The target is a WYL domain-containing protein.

Target sequence: MWDRELTSRLRAELPRWRWKSRLTHRGGTIDGETQKQNIHIEIEYARGHWFLNAYGLFGRRQPQWELTVEDARFTDFDEMVTTILAECK

Starting nanobody binder, numbered sequentially like the target: QVQLVESGGGLVQAGGSLRLSCAASGYTFSIVLMGWFRQAPGKEREGVAAMVWRYGTALYADSVKGRFTISRDKGKNTVYLQMDSLKPEDTATYYCAARARIGGKISPNHWGQGTQVTVSS

The predicted pose of the binder on its target:
Amino acid sequence: MWDRELTSRLRAELPRWRWKSRLTHRGGTIDGETQKQNIHIEIEYARGHWFLNAYGLFGRRQPQWELTVEDARFTDFDEMVTTILAECK
Amino acid sequence: QVQLVESGGGLVQAGGSLRLSCAASGYTFSIVLMGWFRQAPGKEREGVAAMVWRYGTALYADSVKGRFTISRDKGKNTVYLQMDSLKPEDTATYYCAARARIGGKISPNHWGQGTQVTVSS
Repeated sequence: MWDRELTSRLRAELPRWRWKSRLTHRGGTIDGETQKQNIHIEIEYARGHWFLNAYGLFGRRQPQWELTVEDARFTDFDEMVTTILAECK
Repeated sequence: QVQLVESGGGLVQAGGSLRLSCAASGYTFSIVLMGWFRQAPGKEREGVAAMVWRYGTALYADSVKGRFTISRDKGKNTVYLQMDSLKPEDTATYYCAARARIGGKISPNHWGQGTQVTVSS
């Protein structure tokens, strides 16, 4: 449910990105890329909590590998989606 | 306590290939990210390619997509960078870098000493 909804939201809101989702209702990964950017997202879901890590090789914190979201925990799905969208914009 | 040892640099003509390797060793740790940066004289160090260790996902800088391939040997804690279709613009010192989970926290980058890659016209 939430896993397909997340993937659908990313595709709708970030249409220039190519998304490859390997999520289930328990979590997994989402990888996205454009010509200039890429991101790897890892999610675990347990008992109403999402645990998120995201990594990119681009952008805002050069010259380092960007660990853009480190061990973040959410209880609100829309808040997690907003966080992911912010890392991609 | 992560130590990184690079090898494979050298001098090559444009259009040629090189393969870099980097082995991680030291105290018990879980690698999270391992990959390559480069720095040319007078320029800032830039990311080249990274391996997300758990899932095997490869990330590339735009300038090397389609020419460079990062791969790993999980059992040896080693990454490789196959560099094909090399250009003079790829001339730089190439640094291995890794981030590891130590005591539940993801570490800052650990750096190798660098290996020189020179691509002549």

All structures and effects on binding described here come from computational prediction, not measurement.

Can you tell me if L59H compromises binding? It doesn't; predicted binding strengthens, and this variant becomes the current lead. In CDR2, leucine rests against the target's Asn38 and Leu57, whereas histidine meets Asp31, Leu57 and Phe58. A polar ring plausibly suits this partly charged, partly hydrophobic patch. The binder also shifts, gaining contacts with the target's Trp65 and losing hydrogen bonds to its His40 and Asn38, so the benefit may not be purely local.

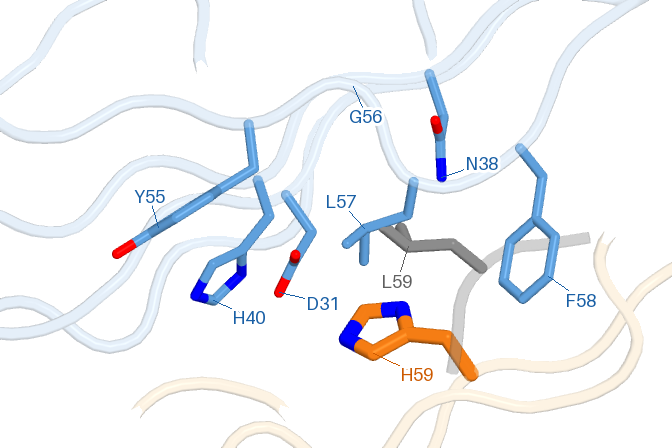
L59H near the target's Asp31, Leu57 and Phe58, with the old side chain gray, the new one orange and target residues blue. The close-ups each come from a single predicted structure, whose polar contacts are dashed; the text goes by what most predictions agree on, which may be fewer bonds.

What happens to binding if we go with A50V + Y55F + I106L? The prediction is roughly unchanged, so the current lead stays. In CDR2, Val50 adds the target's Leu57 and Phe58 to alanine's contact with Trp65, while Phe55 keeps the target's Gly28 and Thr29 and adds Glu42. In CDR3, Leu106 meets the target's Leu67 just as isoleucine does. These conservative substitutions seem tolerated together, but the added contacts bring no net gain.

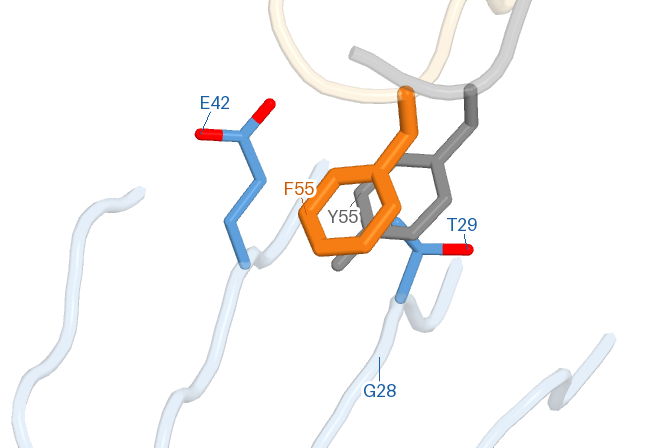
Y55F beside the target's Gly28, Thr29 and Glu42.

Does L33K + G35M + R54V impair binding? Yes, severely in the prediction, which finds no reliable binding arrangement. In the current lead, Leu33 of CDR1 lies against the target's Tyr55, Leu57 and Trp65, Gly35 grazes that tryptophan, and Arg54 of CDR2 forms a salt bridge with the target's Glu44. Charge in a hydrophobic patch, crowding or the loss of the bridge could each be responsible.

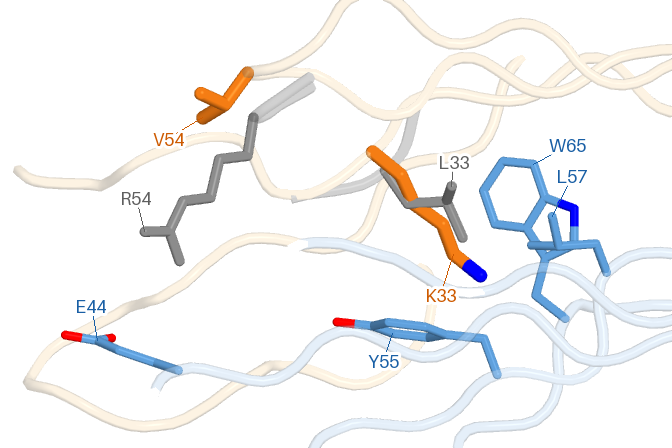
L33K and R54V laid onto the earlier design's pose, with the target's Glu44, Tyr55, Leu57 and Trp65.

Does V32W improve binding, or is it a liability? It is a major predicted liability, leaving the binder's placement uncertain. Val32 in CDR1 sits against the target's Tyr55, and the much larger tryptophan probably cannot fit the same space.

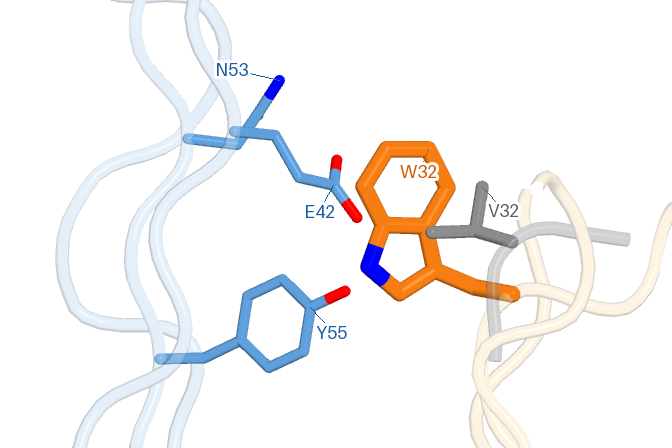
V32W near the target's Glu42, Asn53 and Tyr55.

Can you tell me if V52L + K105E + N109I compromises binding? Yes, modelled binding is weaker. Leu52 in CDR2 keeps valine's contact with the target's His40 and adds its Tyr55 and Leu57, although the binder's Leu33 loses Leu57. In CDR3, Glu105 has no lasting contact where lysine brushes the target's Glu70, and Ile109 settles against Trp65, which asparagine only skims. A negative charge near Glu70 may be unfavorable, but the contacts do not single out a cause.

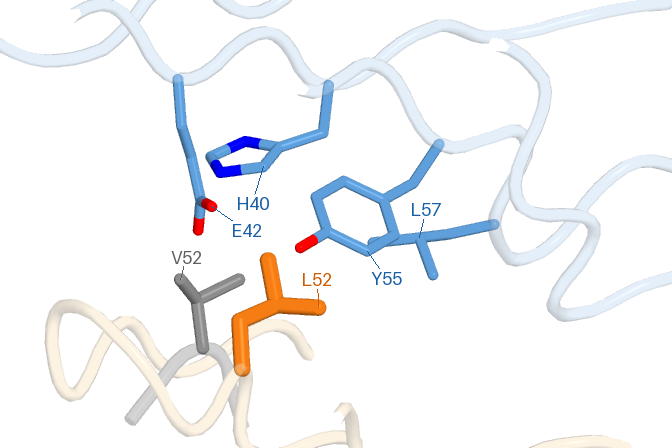
V52L among the target's His40, Tyr55 and Leu57.

What happens if we go with Y55R? Predicted binding gets much weaker, and no dependable complex emerges. The binder's Tyr55 lies against the target's Gly28 and Thr29. A flat ring can cover such small residues, which a flexible, charged arginine may do poorly.

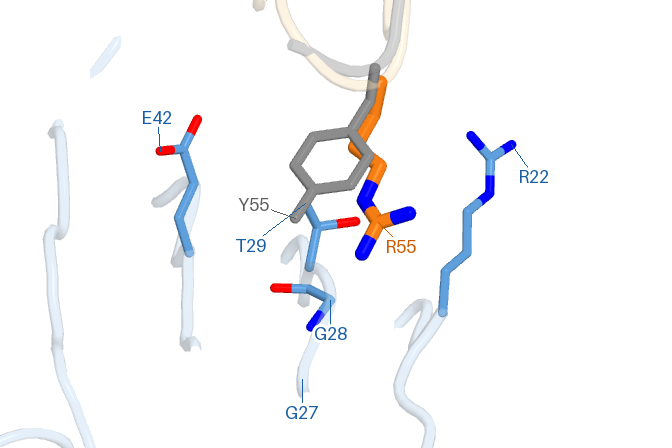
Y55R near the target's Arg22, Gly28, Thr29 and Glu42.

Does A50W impair binding? Yes, it is predicted to do so badly, with no well-defined docking position. The binder's Ala50 already touches the target's Trp65. Valine is accommodated here in an earlier trial, so tryptophan likely exceeds the available room.

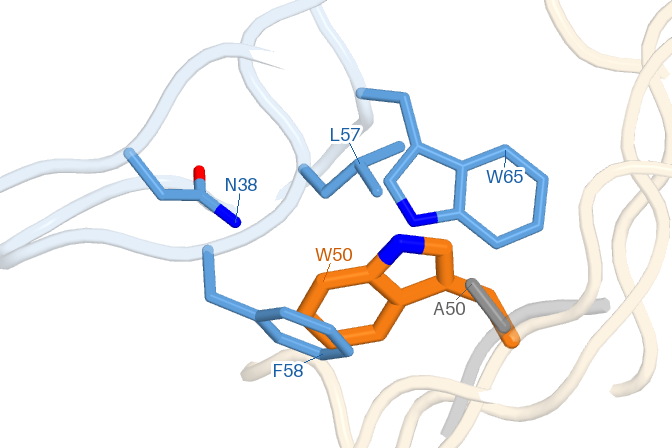
A50W laid onto the earlier design's pose, with the target's Leu57, Phe58 and Trp65.

Does V52Q + R99N + R101G improve binding, or is it a liability? It is a large liability in the model, which cannot place the binder with confidence. The substitutions make the binder's contact with the target's His40 polar at position 52 and remove two CDR3 arginines. Arg99 hydrogen-bonds to the backbone of the target's Trp65, and Arg101 pairs with its Asp71. Shorter, uncharged replacements probably cannot maintain those links, though their separate effects are unknown.

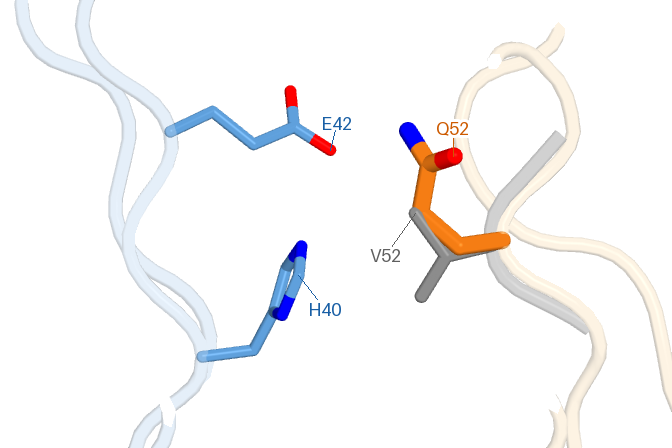
V52Q laid onto the earlier design's pose, with the target's His40 and Glu42.

Can you tell me if Y55W + G104R + N109Y compromises binding? Yes, computed binding falls sharply and the binding geometry becomes uncertain. The binder's ring over the target's Gly28 and Thr29 grows larger. So do two CDR3 residues with only glancing contacts, Gly104 by the target's Asp71 and Asn109 by its Gln64 and Trp65. Added bulk at any of these sites could be the problem.

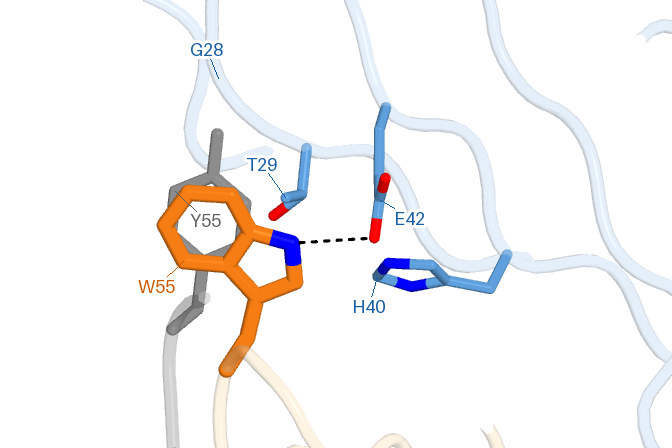
Y55W near the target's Gly28, Thr29, His40 and Glu42.

What happens if we go with Y55I? Binding is expected to weaken greatly, and the model settles on no credible complex. Branched isoleucine lacks the flat face that the binder's tyrosine offers the target's Gly28 and Thr29, suggesting that hydrophobicity alone is insufficient.

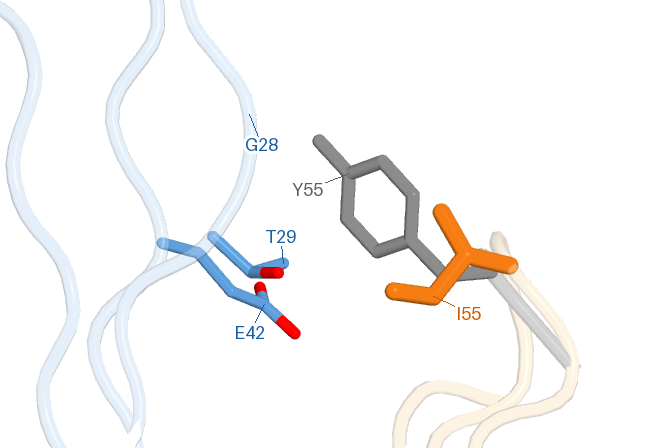
Y55I laid onto the earlier design's pose, with the target's Gly28, Thr29 and Glu42.

Does N109D impair binding? Yes, predicted binding declines. The binder's asparagine only brushes the target's Gln64 and Trp65, while aspartate both rests against Trp65 and hydrogen-bonds to it. The contacts do not explain the decline, though stripping water from a charged group may cost more than the new bond returns.

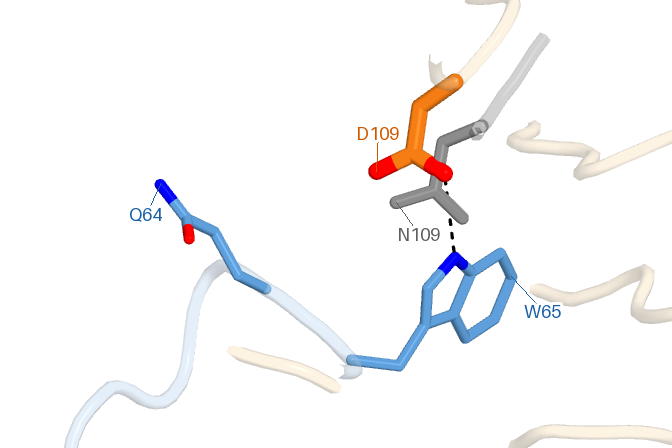
N109D beside the target's Gln64 and Trp65.

Does Y55Q improve binding, or is it a liability? It is a predicted liability, though a milder one than arginine or isoleucine here. The binder's glutamine keeps the contact with the target's Thr29 but loses Gly28, consistent with an aromatic ring covering this surface better.

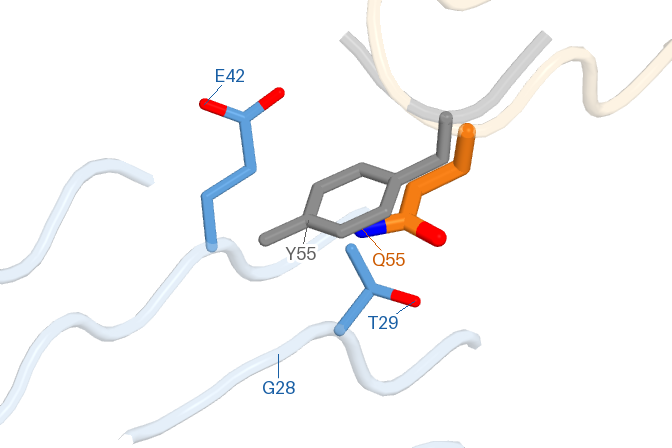
Y55Q beside the target's Gly28, Thr29 and Glu42.

Can you tell me if A50Y compromises binding? Yes, heavily in the model, which yields no trustworthy arrangement. Like tryptophan, tyrosine puts a large ring where the binder's alanine meets the target's Trp65, again pointing to limited space.

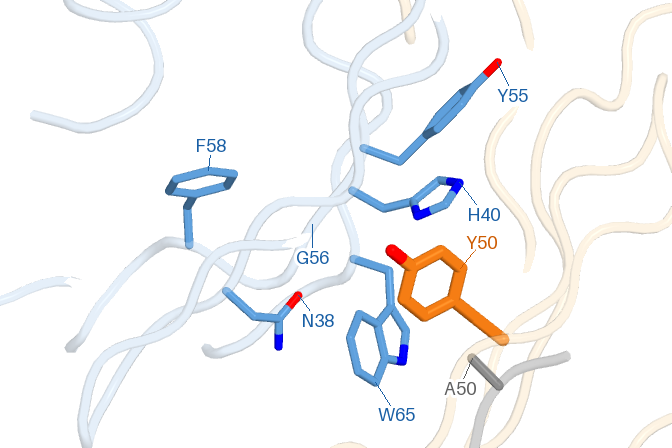
A50Y near the target's Asn38, His40, Phe58 and Trp65.

What happens if we go with G35P? Predicted binding drops steeply, with the binder's position unresolved. Gly35 makes only a faint contact with the target's Trp65, so lost contact explains little. Proline may distort the binder's backbone or crowd that tryptophan.

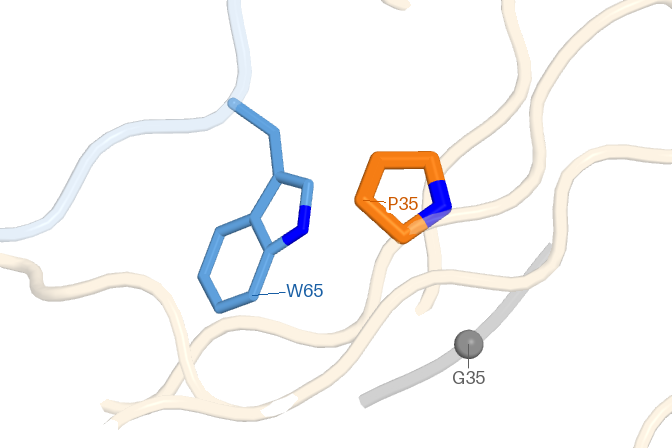
G35P beside the target's Trp65.

Does A98L + R99K + G104H impair binding? No, it greatly improves predicted binding, and this variant becomes the current lead. All three substitutions lie in CDR3. Lys99 trades arginine's hydrogen bond to the backbone of the target's Trp65 for packing against the target's Tyr55 and Trp65, whose rings may suit its hydrocarbon stem. Leu98, like alanine, only grazes Trp65, and His104 has no lasting contact where glycine skims the target's Asp71. The binder's Arg101 also switches its salt bridge from Asp71 to Glu42. The loop may be better seated, but no single substitution can be credited.

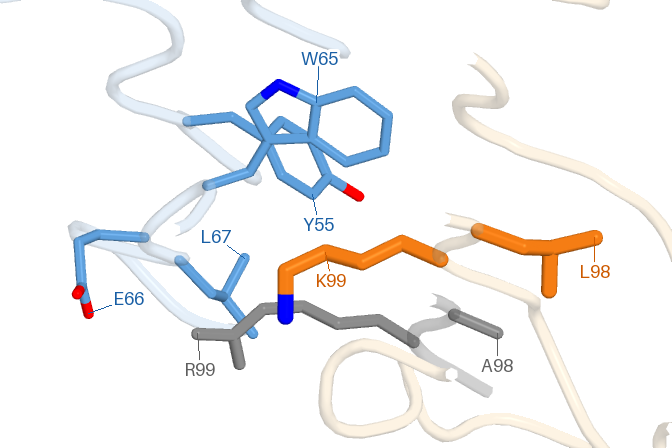
R99K and A98L near the target's Tyr55, Trp65 and Leu67.

Does L33M + G35L + I106L improve binding, or is it a liability? It is a serious predicted liability, with no convincing bound structure. In the current lead, Leu33 touches the target's His40, Tyr55, Leu57 and Trp65, Gly35 brushes Trp65, and Ile106 meets the target's Tyr55 and Leu67. Since I106L appears in a neutral earlier trial, reshaping or crowding at positions 33 and 35 seems the likelier cause.

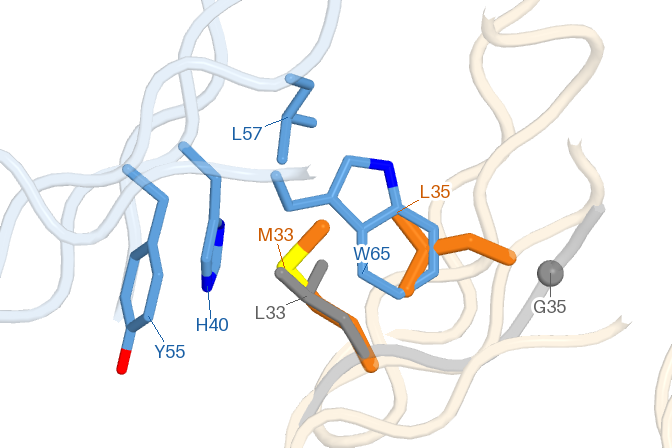
L33M and G35L laid onto the earlier design's pose, with the target's His40, Tyr55, Leu57 and Trp65.

Can you tell me if L33A + L98N + R101Y compromises binding? Yes, modelled binding is far weaker and the docking is unreliable. Alanine shortens the binder's reach into the target's cluster of His40, Tyr55, Leu57 and Trp65. Asparagine makes position 98 polar at the fringe of Trp65, and tyrosine cannot keep Arg101's salt bridge to the target's Glu42. Any of these could contribute.

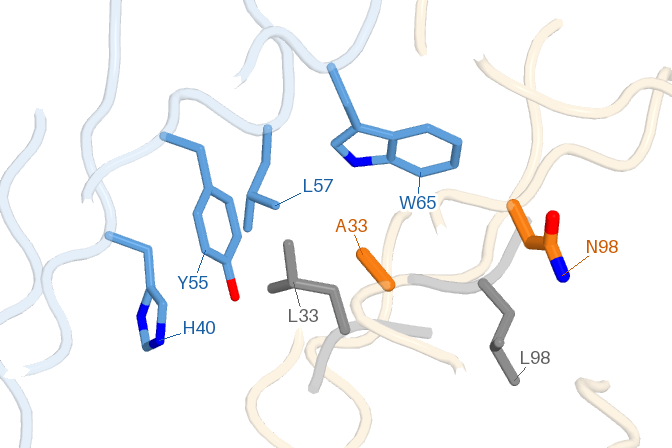
L33A and L98N near the target's His40, Tyr55, Leu57 and Trp65.

What happens if we go with H59L + K99R + N109L? Predicted binding gets far weaker, and no clear binding mode remains. In the current lead, His59 hydrogen-bonds to the target's Asp31 and Asn38, which leucine's side chain cannot do, and touches Leu57 and Phe58. Arginine may disturb Lys99's fit against the target's Tyr55 and Trp65, while Leu109 replaces an asparagine at the edge of Gln64 and Trp65. The result fits the earlier gains without isolating any one substitution.

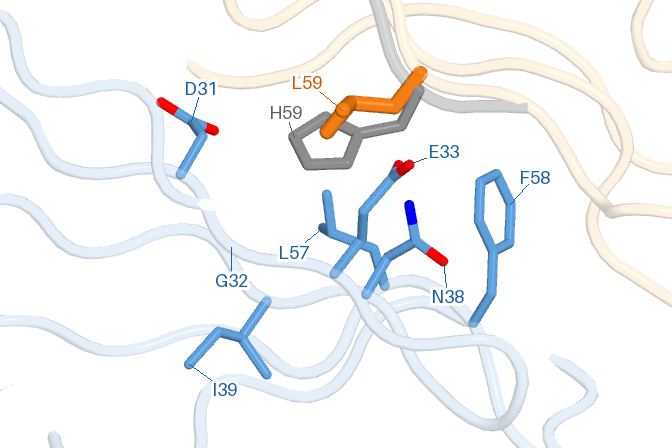
H59L laid onto the earlier design's pose, with the target's Asp31, Asn38, Leu57 and Phe58.

The best design overall carries L59H + A98L + R99K + G104H. Its predicted binding is far better than that of the starting nanobody, with moderate confidence in the interface.

Final sequence: QVQLVESGGGLVQAGGSLRLSCAASGYTFSIVLMGWFRQAPGKEREGVAAMVWRYGTAHYADSVKGRFTISRDKGKNTVYLQMDSLKPEDTATYYCALKARIGHKISPNHWGQGTQVTVSS

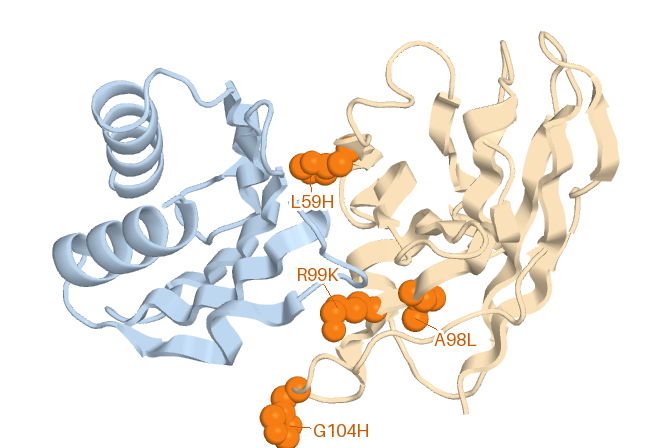
The whole final complex, with the target pale blue, the binder pale orange and side chains that differ from the start as orange spheres.

So what does this target want from a binder? The predictions favor close, moderately sized side chains against a strand surface formed by its His40, Tyr55, Leu57, Trp65 and Leu67. The binder covers this with Val32, Leu33, Ala50, Val52, Ala97 and Ile106, while its framework Phe37 meets the target's Pro63, Gln64 and Trp65. In CDR3, they favor Lys99 against the target's aromatic rings, together with Leu98 and His104.

Around that core, they favor histidine at binder position 59, by the target's Asp31 and Asn38, and tyrosine or possibly phenylalanine at position 55, over its Thr29. The best design also keeps Arg54 and Arg101 paired with the target's Glu44 and Glu42, although neither arginine is tested alone.

The predictions argue against large rings at binder positions 32 and 50, proline at 35, nonaromatic residues at 55 and aspartate at 109. Extra contacts alone do not reliably improve predicted binding to this target.